Designing a minibinder against the sulfate transporter/anti sigma-factor antagonist sTAs

The target is the sulfate transporter/anti sigma-factor antagonist sTAs from Rhodospirillales.

Target sequence: MARAPTVVIGFTGAATIRQADDIARQLKQALESSDRIEVDCSGLTEVDVAFIQLILAACKSAEAAGKVLSLSAPAGGALLEILTICGAQDGSRAQFWLEGRTA

Starting binder sequence: SSLLKAFQALAKIFSEQTKEALEEKDKKEVKFLLKIYEILFLEILEEVEDEEEKKEITEIFQDVYGKYFLIYIEEFLN

Computed backbone of the complex, before any changes:
């Protein structure tokens, strides 16, 4: 059986608490439209921990629905910086953030 | 305001995530979640200008963070 098509959702510019509603809606729509979701963070220039919380929530929603959510590439730039400050490398989802693996 | 609403929604998400991590006895994940919630609080206080909204955000933070921080100490450090 062929793999289901992957939906790629890209975030560019700022992903902060000011964009939280828009980010949440995009993540929800992607999860509703596909069984395989990739989140492309390569265009992010500003990130705060609201983005991290929303991605974690999306990971949980995907798991509950039997779906696969992953990053298109390992976290870098501003995202990696805030993840490092928060200690993501020591958390349960370190591979998700730092290696780009599925949730 | 929209920032207050966003913080309220994220506080709910934090509570759900932290309850689950505690049930799984995942000390590292609870520590991570407490850290990101603390940073969220500090970031939103810099963004919000209204003093009544700042007070409300602070009360939500103290209620939620304080509860889970004490549980973290009791579960993992004693």
């Amino acid at each position: 059986m062929a793999r289901a098509p992957t939906v790629v959702i890209g975030f560019t510019g700022a992903a902060t608490i000011r964009q939280a509603d828009d980010i949440a809606r995009q993540l929800k729509q992607a999860l509703e439209s596909s069984d395989r979701i990739e989140v492309d963070c390569s265009g992010l220039t500003e990130v705060d921990v609201a983005f991290i919380q929303l991605i974690l929530a999306a990971c949980k929603s995907a798991e509950a629905a039997g779906k696969v959510l992953s990053l298109s590439a390992p976290a870098g730039g501003a995202l990696l910086e805030i993840l490092t400050i928060c200690g993501a490398q020591d958390g349960s989802r370190a591979q998700f953030w730092l290696e780009g693996r599925t949730a | 305001s929209s920032l207050l609403k966003a913080f309220q929604a994220l506080a709910k998400i934090f509570s759900e995530q932290t309850k689950e991590a505690l049930e799984e006895k995942d000390k590292k994940e609870v520590k991570f979640l407490l850290k990101i919630y603390e940073i969220l609080f500090l970031e939103i206080l810099e963004e919000v200008e209204d003093e009544e909204e700042k007070k409300e955000i602070t009360e939500i933070f103290q209620d939620v963070y304080g509860k889970y921080f004490l549980i973290y100490i009791e579960e993992f450090l004693n």

Every structure and outcome here is a computer prediction, and none has been measured at the bench.

Problem: The starting design is the current lead. In the binder's first helix, Leu3 rests against Arg18 in a target loop. How does Leu3Ala fare?

Solution: The calculation strongly disfavors it. Ala3 only grazes target Ile17, the Arg18 contact is gone, and binder Phe32 loses target Ile52. Alanine is probably too short to cover the nonpolar stem of the arginine side chain, so Leu3 stays.

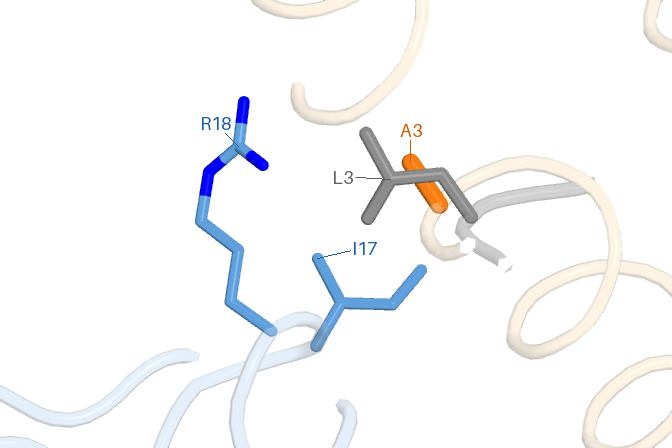
Binder Leu3Ala beside target Ile17 and Arg18, with the old side chain in gray, the new one in orange and target residues in blue. Here and below, any dashes link polar atoms that lie close in one sampled model; the discussion ignores those that don't recur across predictions.

Problem: Binder Gln17, farther along the first helix, hydrogen-bonds to the backbone of target Gln53. What happens with Gln17Arg?

Solution: This candidate underperforms badly in silico and is dropped. The prediction cannot place the binder reliably, so there are no new contacts to read. A longer, positive side chain may fit poorly against this target helix, which carries Lys60 nearby.

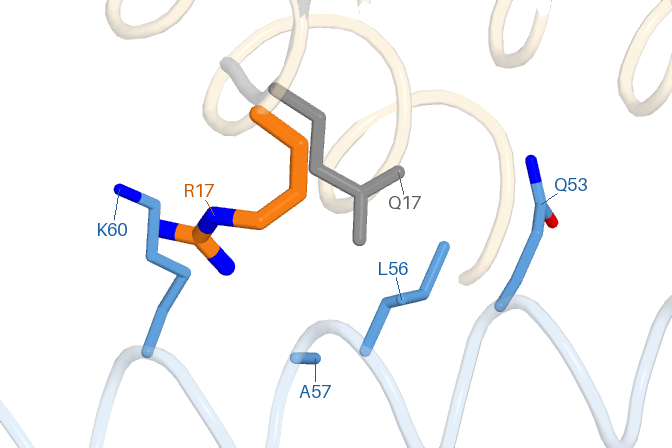
Binder Gln17Arg with target Gln53, Leu56, Ala57 and Lys60.

Problem: Gln17Glu keeps the size of the binder residue that bonds to the target's Gln53 backbone, but makes it an acid. How does it compare with the current lead?

Solution: It is disfavored, and Gln17 remains. The modelled hydrogen bond moves to the backbone of target Ala57, which binder Ile13 now also touches, while binder Phe32 loses target Ile52. A charged carboxylate cannot donate a hydrogen bond as an amide can, which may explain the loss of the original bond.

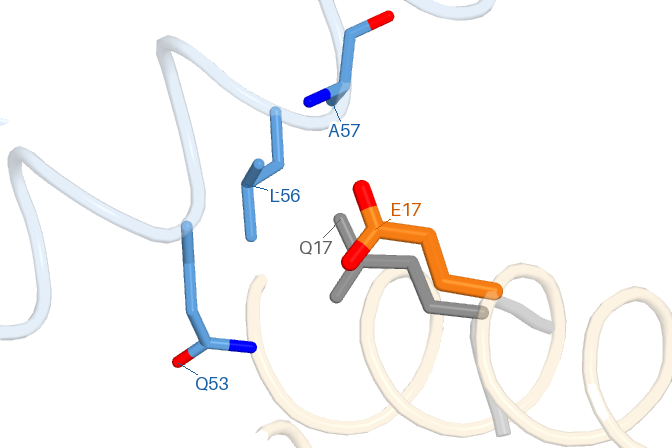
Binder Gln17Glu with target Gln53, Leu56 and Ala57.

Problem: Leu10, in the binder's first helix, nestles among target Ile17, Ala50, Gln53 and Leu54, and its backbone hydrogen-bonds to that glutamine. What does Leu10Glu do?

Solution: The substitution underperforms in silico and is set aside. Glu10 retains only target Ile17 and Ala50. Binder Glu29 also loses its packing against target Ser92, and binder Leu40 against target Ala50. Burying a charge in this largely nonpolar patch is the likely cost.

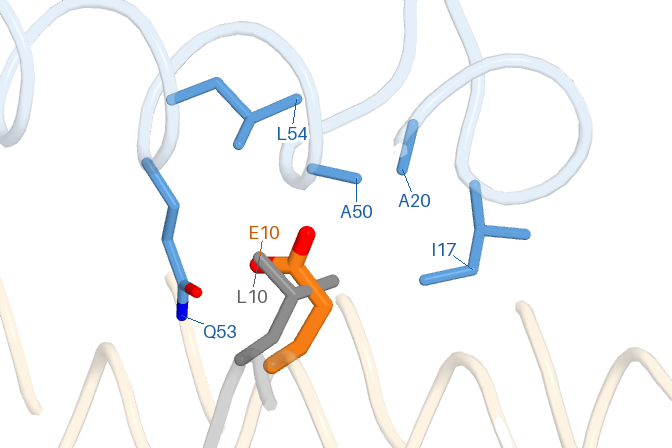
Binder Leu10Glu with target Ile17, Ala20, Ala50, Gln53 and Leu54.

Problem: Glu29, in the binder's second helix, lies against target loop residue Ser92 and hydrogen-bonds to its backbone. What is the effect of Glu29Phe?

Solution: It is disfavored by a wide margin, so Glu29 is kept. The ring leaves Ser92 for target Leu56 and Arg93, and binder Phe32 loses target Gly87. A rigid aromatic group may disturb the fit along this loop, even though it finds contacts of its own.

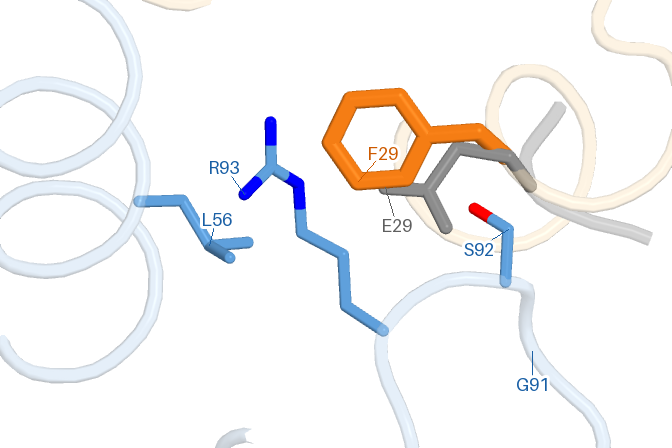
Binder Glu29Phe with target Leu56, Gly91, Ser92 and Arg93.

Problem: Binder Ala9, in the first helix, has no consistent target contact, while binder Glu47, in the second, forms a salt bridge with target Arg18. How do Ala9Leu and Glu47Leu fare together?

Solution: The pair outperforms the starting design in silico and becomes the current lead. Leu9 has no stable partner either, and Leu47 merely brushes target Ile17 and Arg18. These contacts do not explain the gain, and neither substitution can be credited alone.

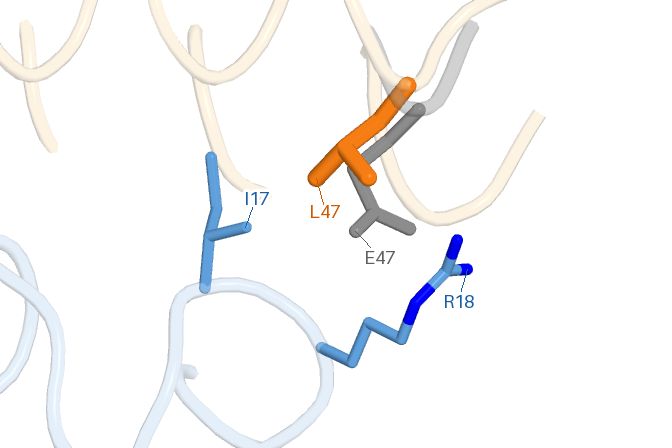
Binder Glu47Leu with target Ile17 and Arg18.

Problem: Binder Leu47 makes only glancing contact with target Ile17 and Arg18. What follows from Leu47Phe?

Solution: The candidate is heavily disfavored, and Leu47 stays. Phe47 does settle against target Arg18, so the contacts give no clear reason. The ring may be too bulky or inflexible for this edge of the interface.

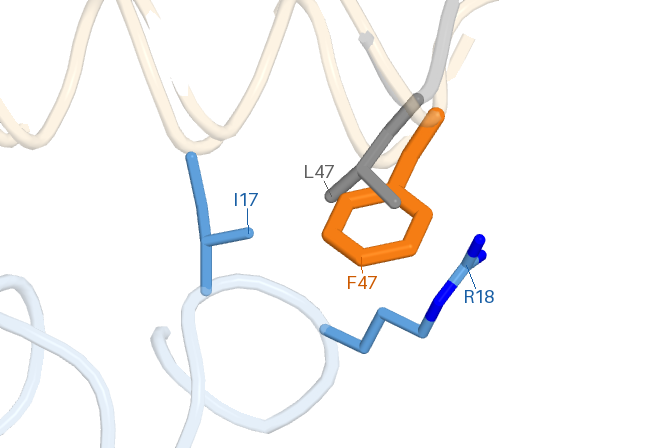
Binder Leu47Phe with target Ile17 and Arg18.

Problem: Binder Leu10 still sits among target Ile17, Ala50, Gln53 and Leu54, with a backbone hydrogen bond to Gln53. How does the calculation treat Leu10Met?

Solution: It favors the substitution, and Met10 joins Leu9 and Leu47 in the current lead. Methionine keeps target Ala50, Gln53 and Leu54, but gives up Ile17 and the hydrogen bond. Binder Leu9 now reaches target Ala20 and Asp21, and binder Lys35 hydrogen-bonds to the backbone of target Cys86. A flexible, unbranched nonpolar chain may let both binder helices seat more comfortably.

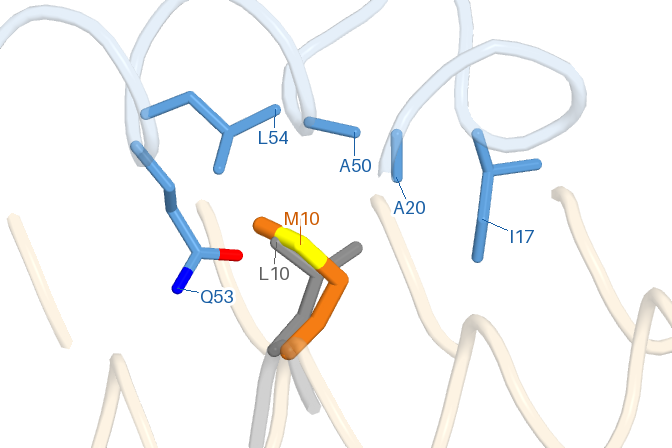
Binder Leu10Met with target Ile17, Ala20, Ala50, Gln53 and Leu54.

Problem: Binder Leu3 leans on target Arg18, and Tyr37, in the binder's second helix, skims target Gln53. What comes of combining Leu3Met with Tyr37Ser?

Solution: The result is about level in silico, and neither is carried forward. Met3 touches target Ile17 as well as Arg18, while Ser37 has no lasting contact. Binder Met10 gains target Ile17, and binder Gln17 adds a hydrogen bond to target Gln53. Methionine plausibly supplies the reach that alanine lacks, although the two substitutions could also offset each other.

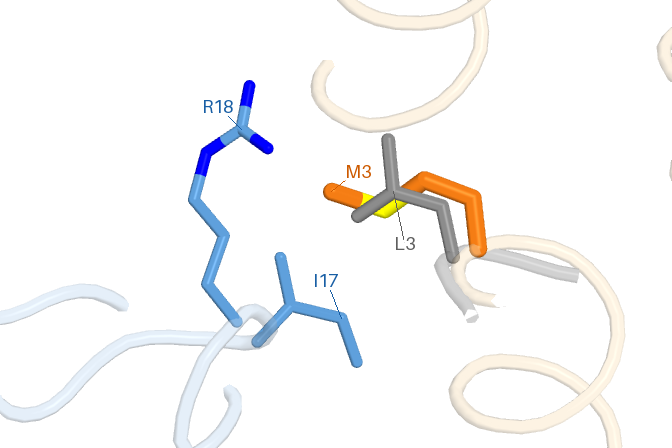
Binder Leu3Met with target Ile17 and Arg18.

Problem: Near the end of the binder's first helix, Glu20 lightly touches target Lys60, and Glu24 forms a salt bridge with it. What do Glu20Lys and Glu24Lys do together?

Solution: They underperform severely in silico and are discarded. Lys20 has no regular partner, and Lys24 puts a positive charge beside target Lys60. Binder Glu29 leaves target Ser92 to pair with Lys60, and binder Lys35 gains a hydrogen bond to the backbone of target Ile85. Replacing attraction with repulsion is the likely problem, though each substitution's share is unknown.

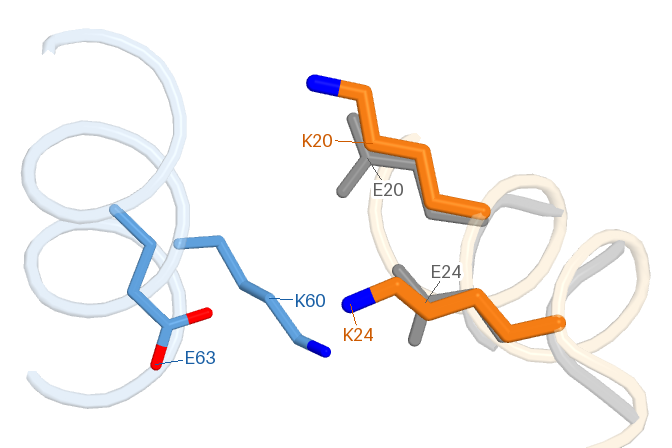
Binder Glu20Lys and Glu24Lys with target Lys60 and Glu63.

Problem: In the current lead, binder Glu29 rests against target Ser92. How does Glu29Met compare?

Solution: The calculation finds little difference, so Glu29 stays. Met29 lies against target Arg93 instead. This suggests that neither the charge nor the Ser92 contact is essential, and that the earlier trouble with phenylalanine comes from its shape.

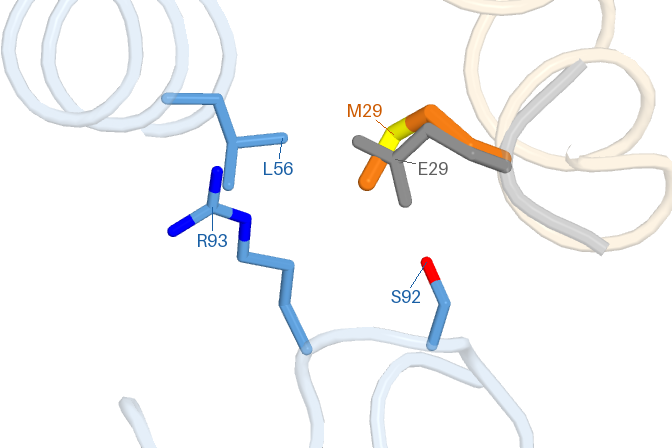
Binder Glu29Met with target Leu56, Ser92 and Arg93.

Problem: Binder Glu24 pairs its charge with target Lys60. What is the outcome of Glu24Tyr?

Solution: Tyrosine is disfavored and is not adopted. It makes no sustained target contact, and binder Leu9 loses target Asp21. Since this substitution removes the salt bridge without adding a like charge, the bridge itself appears useful.

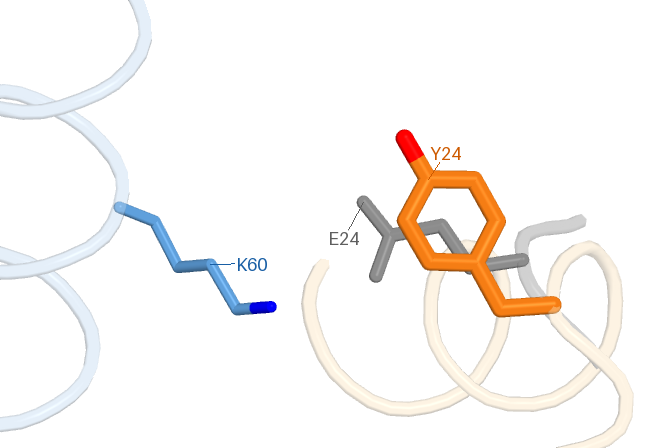
Binder Glu24Tyr with target Lys60.

Problem: Binder Leu9 lies against Ala20 and Asp21 on a target helix. How does Leu9Lys fare?

Solution: It underperforms the current lead in silico, and Leu9 is retained. Lys9 forms a salt bridge with target Asp21, but the Ala20 contact goes, as does the hydrogen bond from binder Lys35 to target Cys86. A charge pair competing with water may be worth less here than leucine's nonpolar packing.

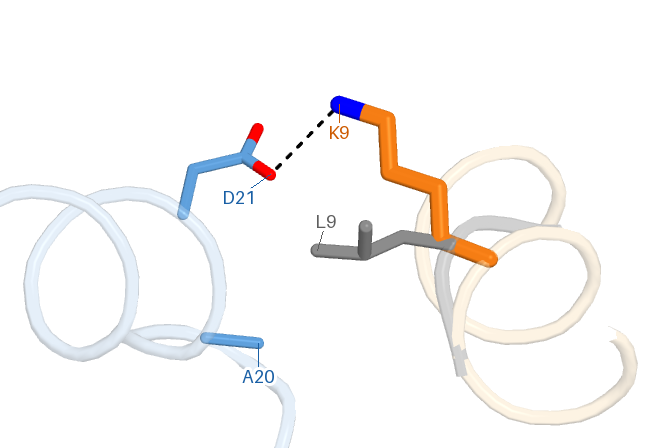
Binder Leu9Lys with target Ala20 and Asp21.

Problem: In the binder's second helix, Glu29 touches target Ser92, and Leu40 covers target Ile17, Val49 and Ala50. What happens with Glu29Trp plus Leu40Gly?

Solution: The calculation sharply disfavors the pair, leaving the current lead unchanged. Trp29 meets target Leu56 and Arg93, while Gly40 hardly reaches target Val49. Binder Leu9, Glu24 and Asp26 lose their links to target Asp21, Lys60 and Ser92, respectively. Either substitution could be responsible: tryptophan echoes the phenylalanine candidate, and glycine removes a nonpolar side chain and tends to destabilize helices.

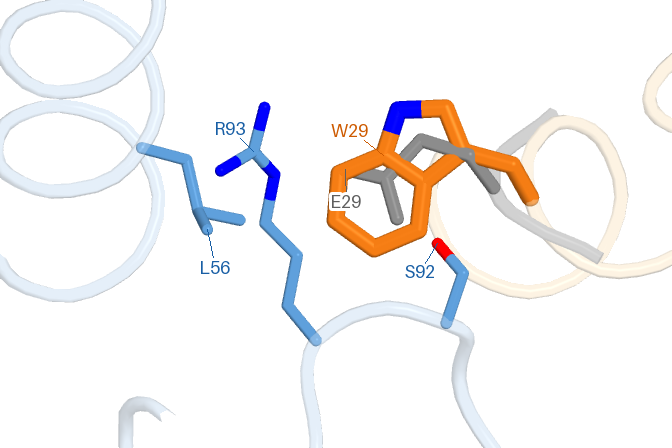
Binder Glu29Trp with target Leu56, Ser92 and Arg93.

Problem: Binder Ala6, in the first helix, touches target Ile17, and binder Ile36, in the second, fits against target Val49, Gln53 and Cys86. How do Ala6Val and Ile36Glu perform together?

Solution: This candidate underperforms by a long way in silico and is dropped. The binder adopts a different pose, in which neither new residue keeps contact with the target. A charge facing Val49 and Cys86 is a plausible cause, but crowding by the branched valine could also contribute.

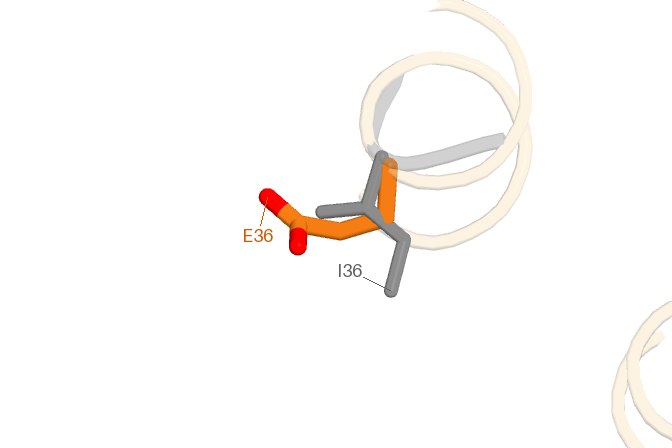
Binder Ile36Glu, with the old binder laid onto the new pose and no target residue near enough to draw.

Problem: Binder Glu29 contacts target Ser92, and binder Ile36 contacts target Val49, Gln53 and Cys86. What results from Glu29Asn with Ile36Tyr?

Solution: The combination is strongly disfavored, and neither substitution is kept. No dependable arrangement of the complex emerges. Tyrosine may be too large for the space that isoleucine fills, but its effect cannot be separated from that of asparagine.

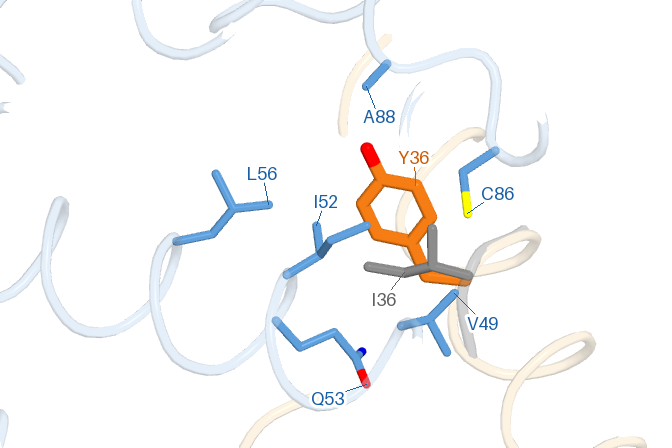
Binder Ile36Tyr with target Val49, Ile52, Gln53, Leu56, Cys86 and Ala88.

Problem: In the current lead, binder Gln17 hydrogen-bonds to the backbone of target Gln53 and touches target Ala57. What does Gln17Asn do?

Solution: It outperforms the current lead in silico and is adopted. Asn17 keeps those interactions and adds contact with target Lys60. Binder Met10 gains target Ile17, and binder Ile13 gains target Gln53 and Ala57, while binder Glu29 loses target Ser92. The shorter side chain probably lets the helices draw closer while preserving the neutral amide that arginine and glutamate lack.

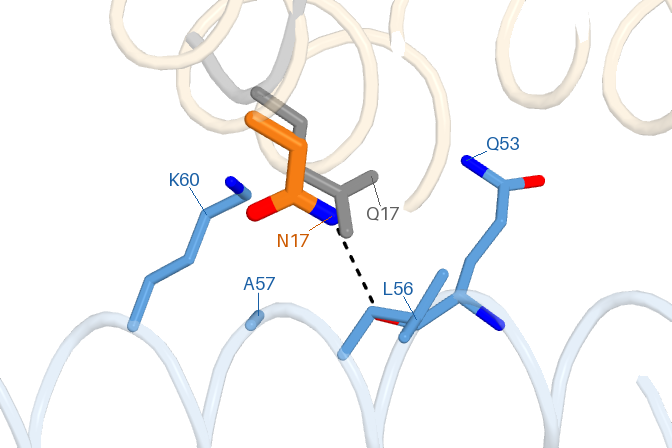
Binder Gln17Asn with target Gln53, Leu56, Ala57 and Lys60.

That candidate is the best design overall. It carries Ala9Leu, Leu10Met, Gln17Asn and Glu47Leu, far outperforms the starting design in silico, and has a confidently predicted interface.

Final binder sequence: SSLLKAFQLMAKIFSENTKEALEEKDKKEVKFLLKIYEILFLEILELVEDEEEKKEITEIFQDVYGKYFLIYIEEFLN

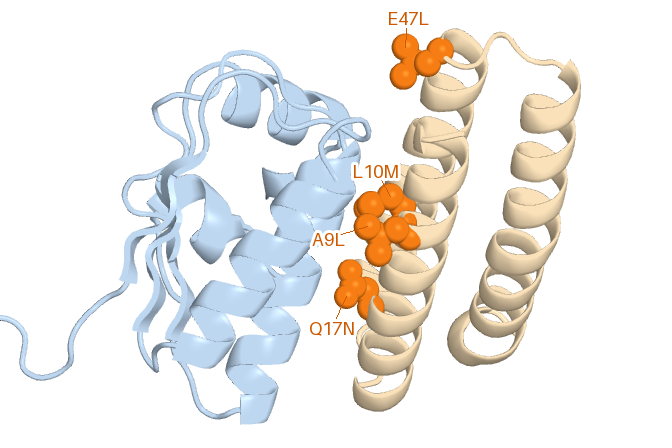
The whole final complex, with the target in pale blue, the binder in pale orange and side chains that differ from the start as orange spheres.

Against this target, the predictions favor a nonpolar core supplied by two binder helices. From the first, Met10 covers target Ile17, Ala50, Gln53 and Leu54, where methionine is preferred to leucine, and leucine to glutamate. From the second, Phe32, Ile36, Ile39 and Leu40 cover the surface around target Val49, Ile52 and Cys86. Support for this second group is less direct, since binder positions 32 and 39 are never varied, and 36 and 40 change only alongside other substitutions.

Around that core, the predictions favor a long nonpolar side chain at binder position 3, against target Arg18, and leucine over lysine at position 9, against target Ala20. They prefer a short, neutral amide at binder position 17 for the backbone of target Gln53. They also favor an acid at binder position 24, near target Lys60, although that salt bridge is not among the final model's contacts. Binder position 29 accepts glutamate or methionine.

The calculations argue against charge in the core or at binder position 17, lysines facing target Lys60, aromatic rings at binder positions 29 and 47, and cutting back the nonpolar side chains that reach the target. A new contact is not enough to recommend a substitution, since several disfavored candidates gain one while losing others elsewhere in the interface.